Redesigning a nanobody against a DUF4145 domain-containing protein

The target is a DUF4145 domain-containing protein from Pseudomonadota: MEISKLDVATRQLESAIALHFSGGDYLAVVTLAGAAEEILGKLLQRTGKRAMIDHLIDLDRELTGGRPFEIIRQEINGVRNSLKHANDPNEDKIVVEPGEAIAMLGRAVVNYVSLTESATPAMVRVYRQLMKLHPDVAR

The starting nanobody, numbered sequentially along its chain: QLQLVESGGGLVQAGGSLRLSCTASGSTFAMGWFRQGPGKEREFVAVIFTGTGSTYYVDSVKGRFTISRDNAKNTLYLQMNSLKSEDTAVYYCAAVISYFVPKIYWGKGTRVTVSS

In silico complex, binder last:
Amino acid sequence: MEISKLDVATRQLESAIALHFSGGDYLAVVTLAGAAEEILGKLLQRTGKRAMIDHLIDLDRELTGGRPFEIIRQEINGVRNSLKHANDPNEDKIVVEPGEAIAMLGRAVVNYVSLTESATPAMVRVYRQLMKLHPDVAR
Amino acid sequence: QLQLVESGGGLVQAGGSLRLSCTASGSTFAMGWFRQGPGKEREFVAVIFTGTGSTYYVDSVKGRFTISRDNAKNTLYLQMNSLKSEDTAVYYCAAVISYFVPKIYWGKGTRVTVSS
């Protein structure tokens, strides 16, 4: 089967959204949405546009007085990376809050909309949940 | 909407100490302190991340200021020791709810005056 990177990420995101709203395992949602978020972000950056991770890096720099970029990336993506890898021999256990799922879904949806200028009904559902949680969020 | 309420500002002699507090109305990913001195732009002072407990400070306050947080009370503290006249500023509590909401929430500020 030949499939575009956009279609890979779209299927991953739609599956993660379905799992989320059906009450599925939120660790699986973070992993699947995180994969989609990364693909969509990189596709968006290829067009010269800013991905969600670029905006989050800017926010972190403002919040921390300009701490090193690599530390920022580790903080922003730490949970997602810890759910995929076991590279740190000192990391035996991790804490993952349920709110990480809707957060990663939100990041992926923003990248998708920025890239395609469209949204699926499932993505609109994610947006509505985020607006209920954070009614002052601006797009 | 996240609300941040600061307290603990006041007038203090150089070399003295103050402790600032900030209570958040909800969960945060990170909380920190910024300050704005007379005729200056707002500048970063210190930040603490809720999950990891990691802290970062501007160089001019390292060793003198300590940021900490009581997670159960959603309360941020700044212990300020060995205060200098240069520390005179309005101190603002700042918070980020999560990285999916790229917004810093600000308190109204609490005034610190260091007299010599």

All the structures and changes in binding described here are computed predictions, not experimental observations.

The first variant makes I97K and V101N in the nanobody's CDR3 loop, where I97 rests against target H134 and V101 against target V137. If these substitutions were made, binding would probably be compromised. No reliable pose emerges. Losing hydrophobic contact with the target's C-terminal loop may be the cost, though neither change is tested alone. The starting design remains the parent, the design that each variant builds on until a better one replaces it.

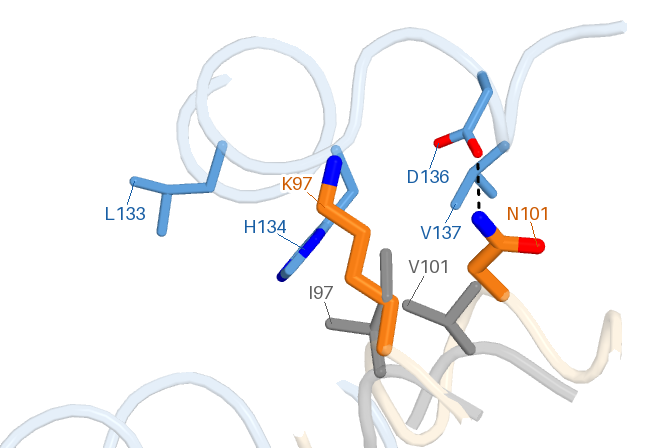
I97K and V101N near target H134, D136 and V137, with old side chains gray, new ones orange and target residues blue. In every panel, a dashed line is a polar contact in that particular model; the discussion ignores those that don't recur across predictions.

Next come Y99F and Y105R, also in CDR3. Y99 touches target L56 and I76 and hydrogen-bonds to D60, while Y105 only grazes target D136. With both in place, the binder is predicted to roughly match the parent, so neither is kept. F99 lies against target L56, A103, G106 and R107, and R105 finds no lasting partner. The bond to D60 goes with the hydroxyl, perhaps offset by a new one between binder S54 and target E75.

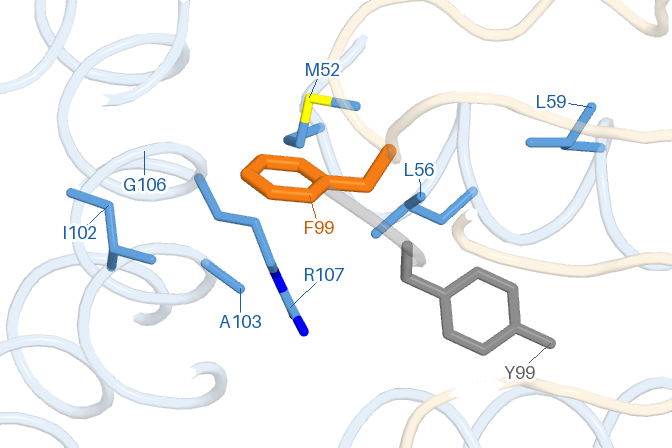
Y99F with target L56, A103, G106 and R107.

V47G, just before CDR2, is paired with I104W, late in CDR3. V47 contacts target L63 and T64, and I104 lies along target L59, E62 and L63. Predicted affinity after these substitutions is reduced. The complex cannot be modelled with confidence. Glycine may leave a hollow beside this target helix, or tryptophan may crowd it.

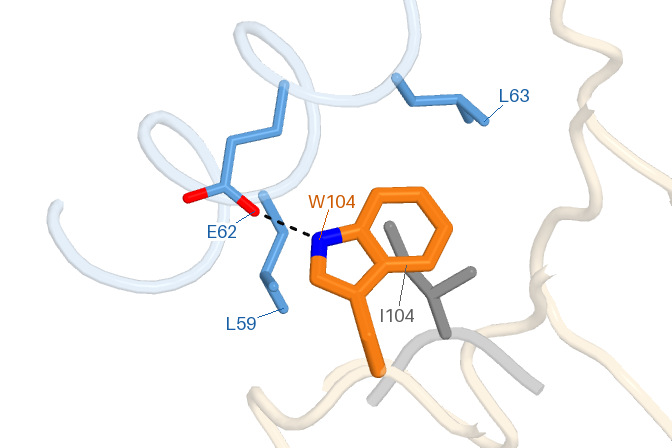
I104W beside target L59, E62 and L63.

Another variant combines F100L, K103R and Y105G in CDR3. F100 sits among target A103, L130 and H134, whereas K103 and Y105 merely brush target L59 and D136, respectively. The computed outcome is a loss of binding. With no dependable pose to inspect, the missing ring at position 100 is only a suspect, as the most engaged of the old side chains.

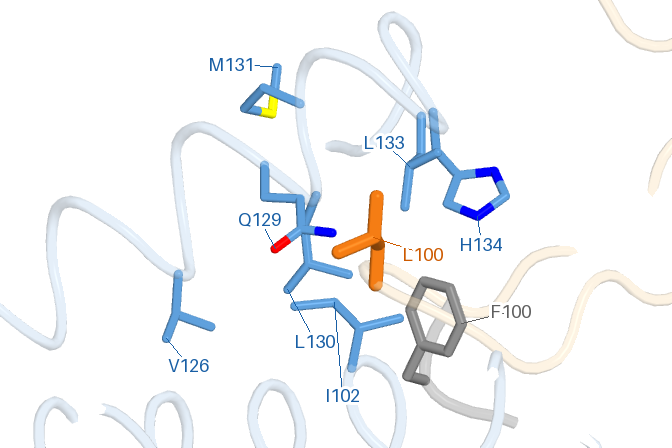
F100L, laid onto the parent's pose, near target L130, L133 and H134.

A30V changes a CDR1 residue that just reaches target L63, and Y99R replaces the tyrosine that meets target L56, I76 and D60. Together they are expected to weaken binding. The prediction settles on no clear arrangement, so contacts cannot show whether the added bulk, the new charge or their combination is responsible.

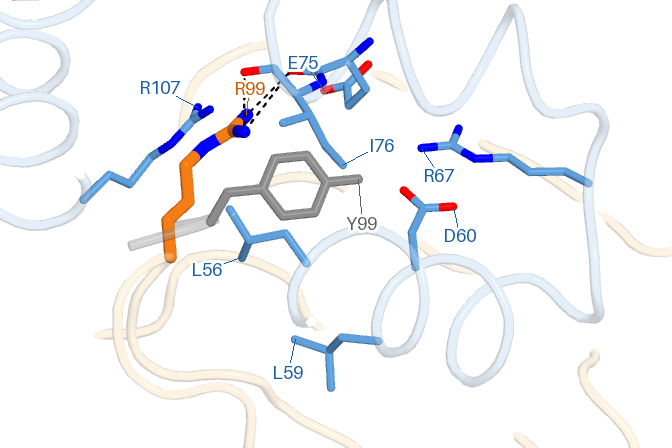
Y99R with target L56, D60 and I76.

Y99W, F100Y and V101T rewrite the middle of CDR3. Here Y99 meets target L56, I76 and D60, F100 meets target A103, L130 and H134, and V101 meets target V137. With these changes, binding would probably suffer. The pose is uncertain, but a larger ring alongside new hydroxyls may be a poor fit for this largely nonpolar surface.

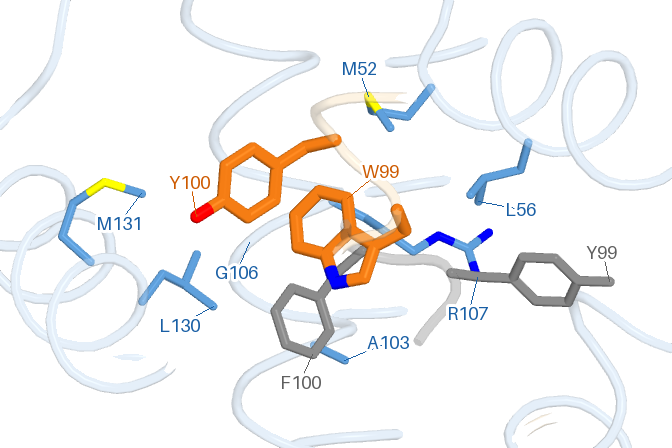
Y99W and F100Y near target L56, A103 and L130.

V47Y and F49I sit at the start of CDR2, where V47 touches target L63 and T64 and F49 touches target T64 and R67. With both in place, the binder is predicted to underperform the parent. It has no convincing placement on the target. The pair effectively moves an aromatic ring from position 49 to 47, which may spoil the fit around the end of the target helix.

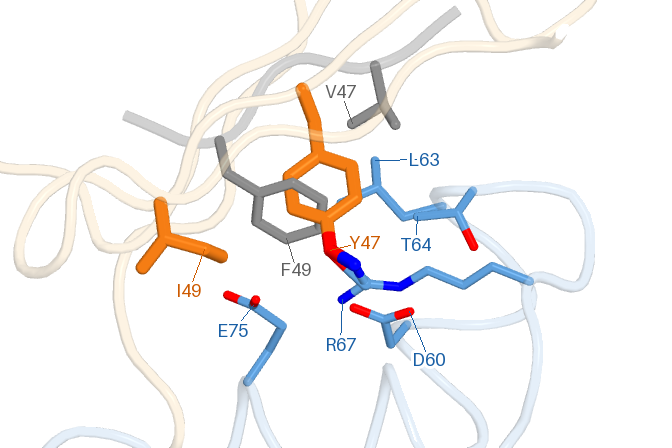
V47Y and F49I beside target L63, T64 and R67.

The next variant joins Y56W, on the far edge of CDR2, with V101N and P102L in CDR3. Y56 leans on target R67 and hydrogen-bonds to it, V101 touches target V137, and P102 touches target M52. Modelled affinity improves, and this variant becomes the parent.

W56 spreads across target R67, P68 and I71, N101 stays against target V137, and L102 reaches target H55. Binder T52 and S54 gain hydrogen bonds to target E75, while Y99 loses its bond to target D60. The broad indole plausibly covers the target loop better than tyrosine does, but credit cannot be divided among the substitutions.

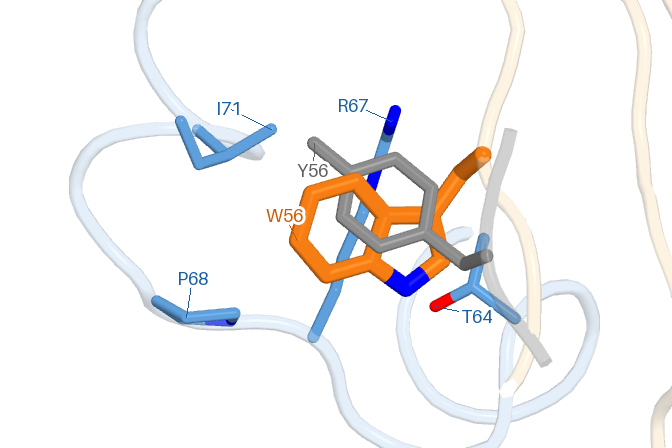
Y56W with target T64, R67, P68 and I71.

S98G and I104L both fall in CDR3, where S98 touches target H134 and I104 spans target L59, E62 and L63. The predicted result is a loss of binding. G98 makes no stable contact, and L104 retains only target E62. Isoleucine's branching may suit this helix better than leucine's, and glycine may also loosen the binder's loop.

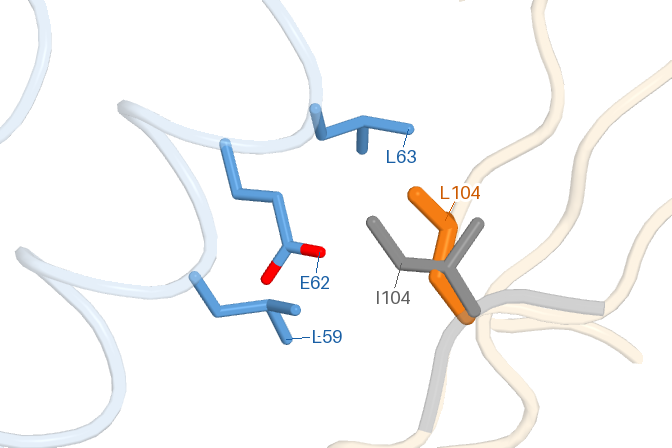
I104L beside target L59, E62 and L63.

F49Y, W56Y and I97L follow. In the parent, F49 contacts target L63, R67 and E75, and W56 covers target R67, P68 and I71. I97 touches target D136 and makes a backbone hydrogen bond to H134. The combination weakens computed binding.

Y49 hydrogen-bonds to target D60 and R67, but Y56 lies on target T64 and R67, leaving P68 and I71, and L97 only skims target H134. The losses at positions 56 and 97 may outweigh the new polar contacts.

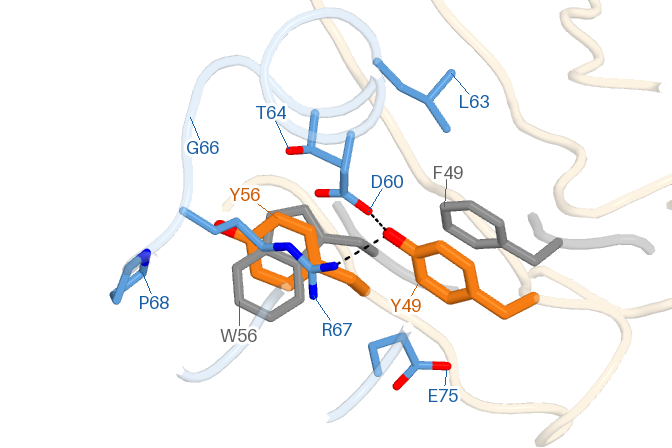
F49Y and W56Y with target D60, T64, R67 and E75.

F49N removes the ring that meets target L63, R67 and E75, and I104L reshapes the side chain on target L59, E62 and L63. If both were made, binding would probably be impaired. N49 hydrogen-bonds to target E75 but gives up the ring's packing, and binder T52 loses its own bond to E75. L104 again misses target L59. Thinner hydrophobic coverage of the helix is a likely explanation.

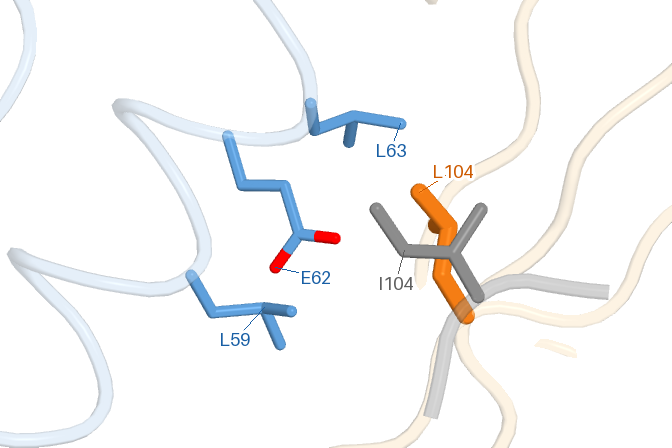
I104L with target L59, E62 and L63.

Y99R and F100N put polar side chains in place of neighboring CDR3 aromatics. Y99 now contacts target M52, L56, A103 and R107, and F100 contacts target G106, V110 and L130. With this pair, the binder is predicted to fall far short of the parent. No trustworthy pose is found. Asparagine seems ill suited to the nonpolar patch under F100, although its effect is not isolated.

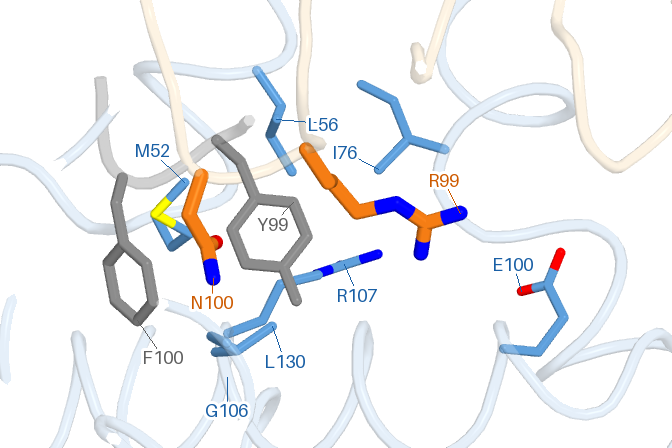
Y99R and F100N, laid onto the parent's pose, near target L56, G106, R107 and L130.

W56Y shrinks the ring over target R67, P68 and I71, and L102I shifts the branch point of the side chain on target H55. Expected affinity drops sharply. There is no reliable structure to explain so large an effect from conservative changes. Still, both variants that restore Y56 fare worse, which suggests a preference for tryptophan.

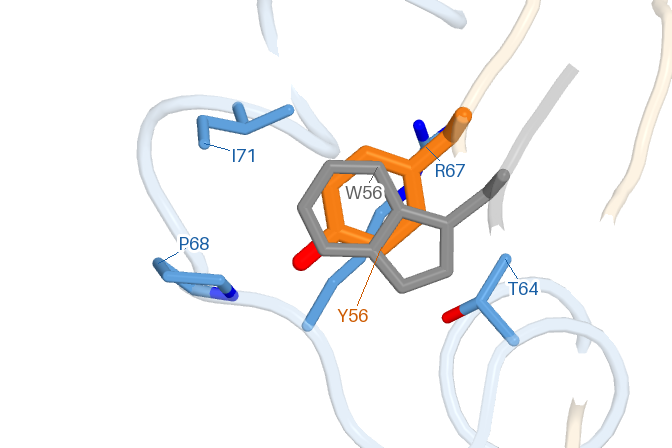
W56Y beside target R67, P68 and I71.

F29Y in CDR1 is combined with Y99R. F29 rests on target L59, and Y99 on target M52, L56, A103 and R107. The predicted outcome is a gain in binding, and both substitutions pass into the new parent.

R99 keeps contact with target L56 and forms a salt bridge with target E100, while Y29 only lightly touches target L59 and E75. Arginine may work by laying its aliphatic stem on the leucine and offering its charge to the glutamate. Context evidently matters, since the earlier variants with Y99R lose ground. Unlike either, this one has F100, W56 and L102 together, as well as Y29.

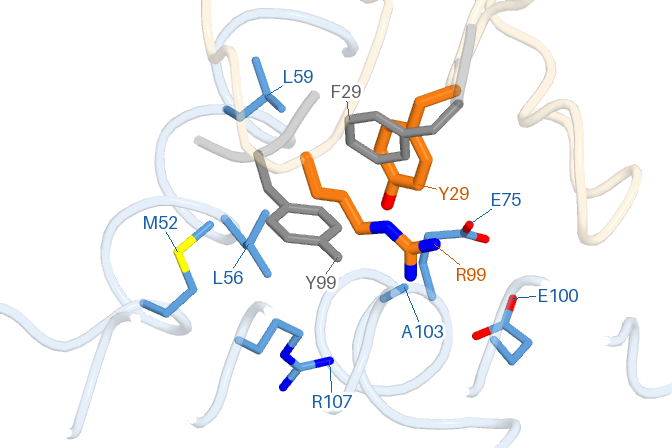
Y99R and F29Y with target L56, L59, E75 and E100.

T52Y and W56E in the CDR2 region come with S98N in CDR3. T52 touches and hydrogen-bonds to target E75, W56 covers target R67, P68 and I71, and S98 touches target H134. These substitutions greatly weaken modelled binding.

Y52 lies against target Q74, E75 and G78, with a hydrogen bond to Q74 and a backbone bond to E75, and N98 stays on target H134. E56, however, keeps only target R67. A charge complementary to that arginine may be a poor trade for the indole's broad surface, even with new bonds nearby.

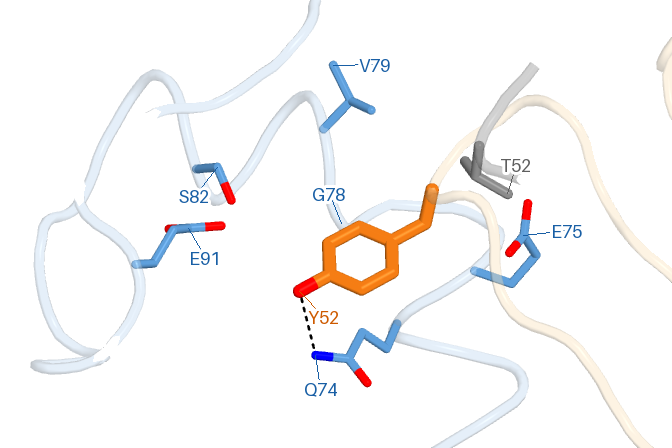
T52Y near target Q74, E75 and G78.

A30V and F49Y now appear together. A30 scarcely reaches target L63, and F49 lies against target R67 and E75. With these substitutions, binding would probably improve, and the variant takes over as parent.

V30 makes fuller contact with target L63, and Y49 hydrogen-bonds to target D60 while staying against E75. Each small addition appears to reach a nearby partner of matching chemistry. Both also occur in earlier losing variants, so a combination's failure need not rule out its members.

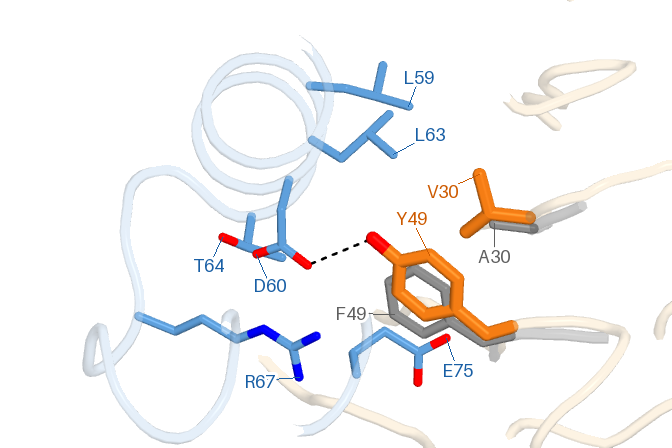
F49Y and A30V with target D60, L63 and E75.

R99Y, N101F and L102P alter CDR3. R99 touches target L56 and A103 and pairs with target E100, N101 hydrogen-bonds to the backbone of target D136, and L102 rests on target H55. With all three in place, the binder is predicted to trail the parent by a wide margin.

Y99 contacts target M52, L56, A103 and R107 and bonds to the backbone of A103. F101 meets target M131 and V137, and P102 meets target L59. The added packing apparently fails to replace the salt bridge, the D136 bond and the H55 contact.

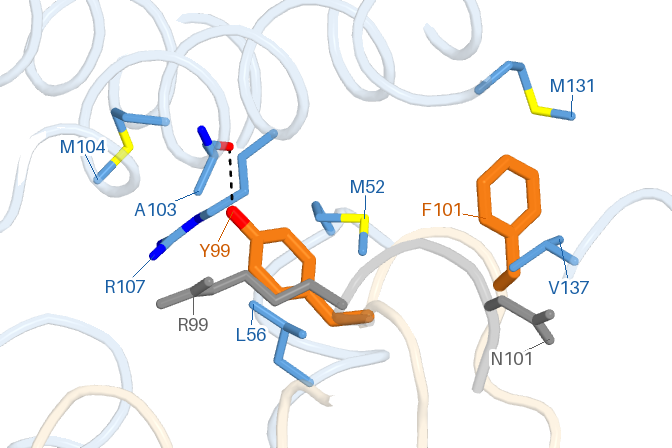
R99Y and N101F near target L56, A103, M131 and V137.

The best design carries F29Y, A30V, F49Y, Y56W, Y99R, V101N and P102L. Its interface is modelled with confidence, and it is predicted to bind far better than the starting nanobody.

Its sequence is: QLQLVESGGGLVQAGGSLRLSCTASGSTYVMGWFRQGPGKEREFVAVIYTGTGSTWYVDSVKGRFTISRDNAKNTLYLQMNSLKSEDTAVYYCAAVISRFNLKIYWGKGTRVTVSS

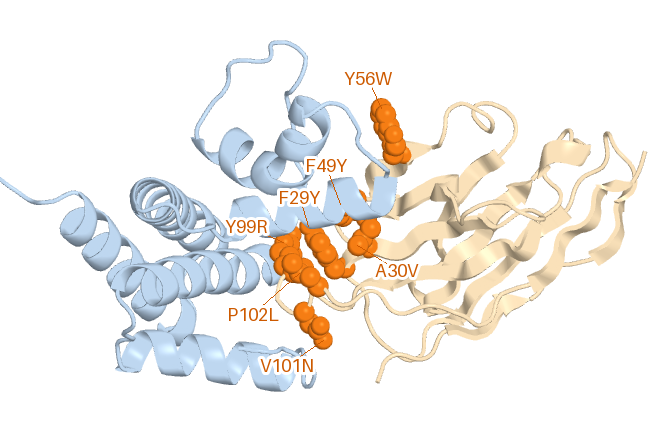
The final complex, with the target pale blue, the binder pale orange and the side chains that differ from the start as orange spheres.

Against this target, the predictions favor close hydrophobic coverage of the helix bearing L59 and L63, supplied by binder Y29, V30, F34, F44, V96 and I104. They also favor tryptophan at binder position 56, over target R67, P68 and I71, and phenylalanine at 100, in the patch around target A103, G106, V110 and L130. Leucine at 102 adds contact with target H55.

Around that packing, the favored polar side chains have specific partners: binder Y49 with target D60, binder T52 and S54 with target E75, binder R99 with target E100, and binder N101 with the backbone of target D136.

The predictions discourage replacing binder V47, W56, F100 or I104, even with similar residues, and giving up broad packing for extra hydrogen bonds. Because every variant changes several residues at once, these preferences are best supported as a set.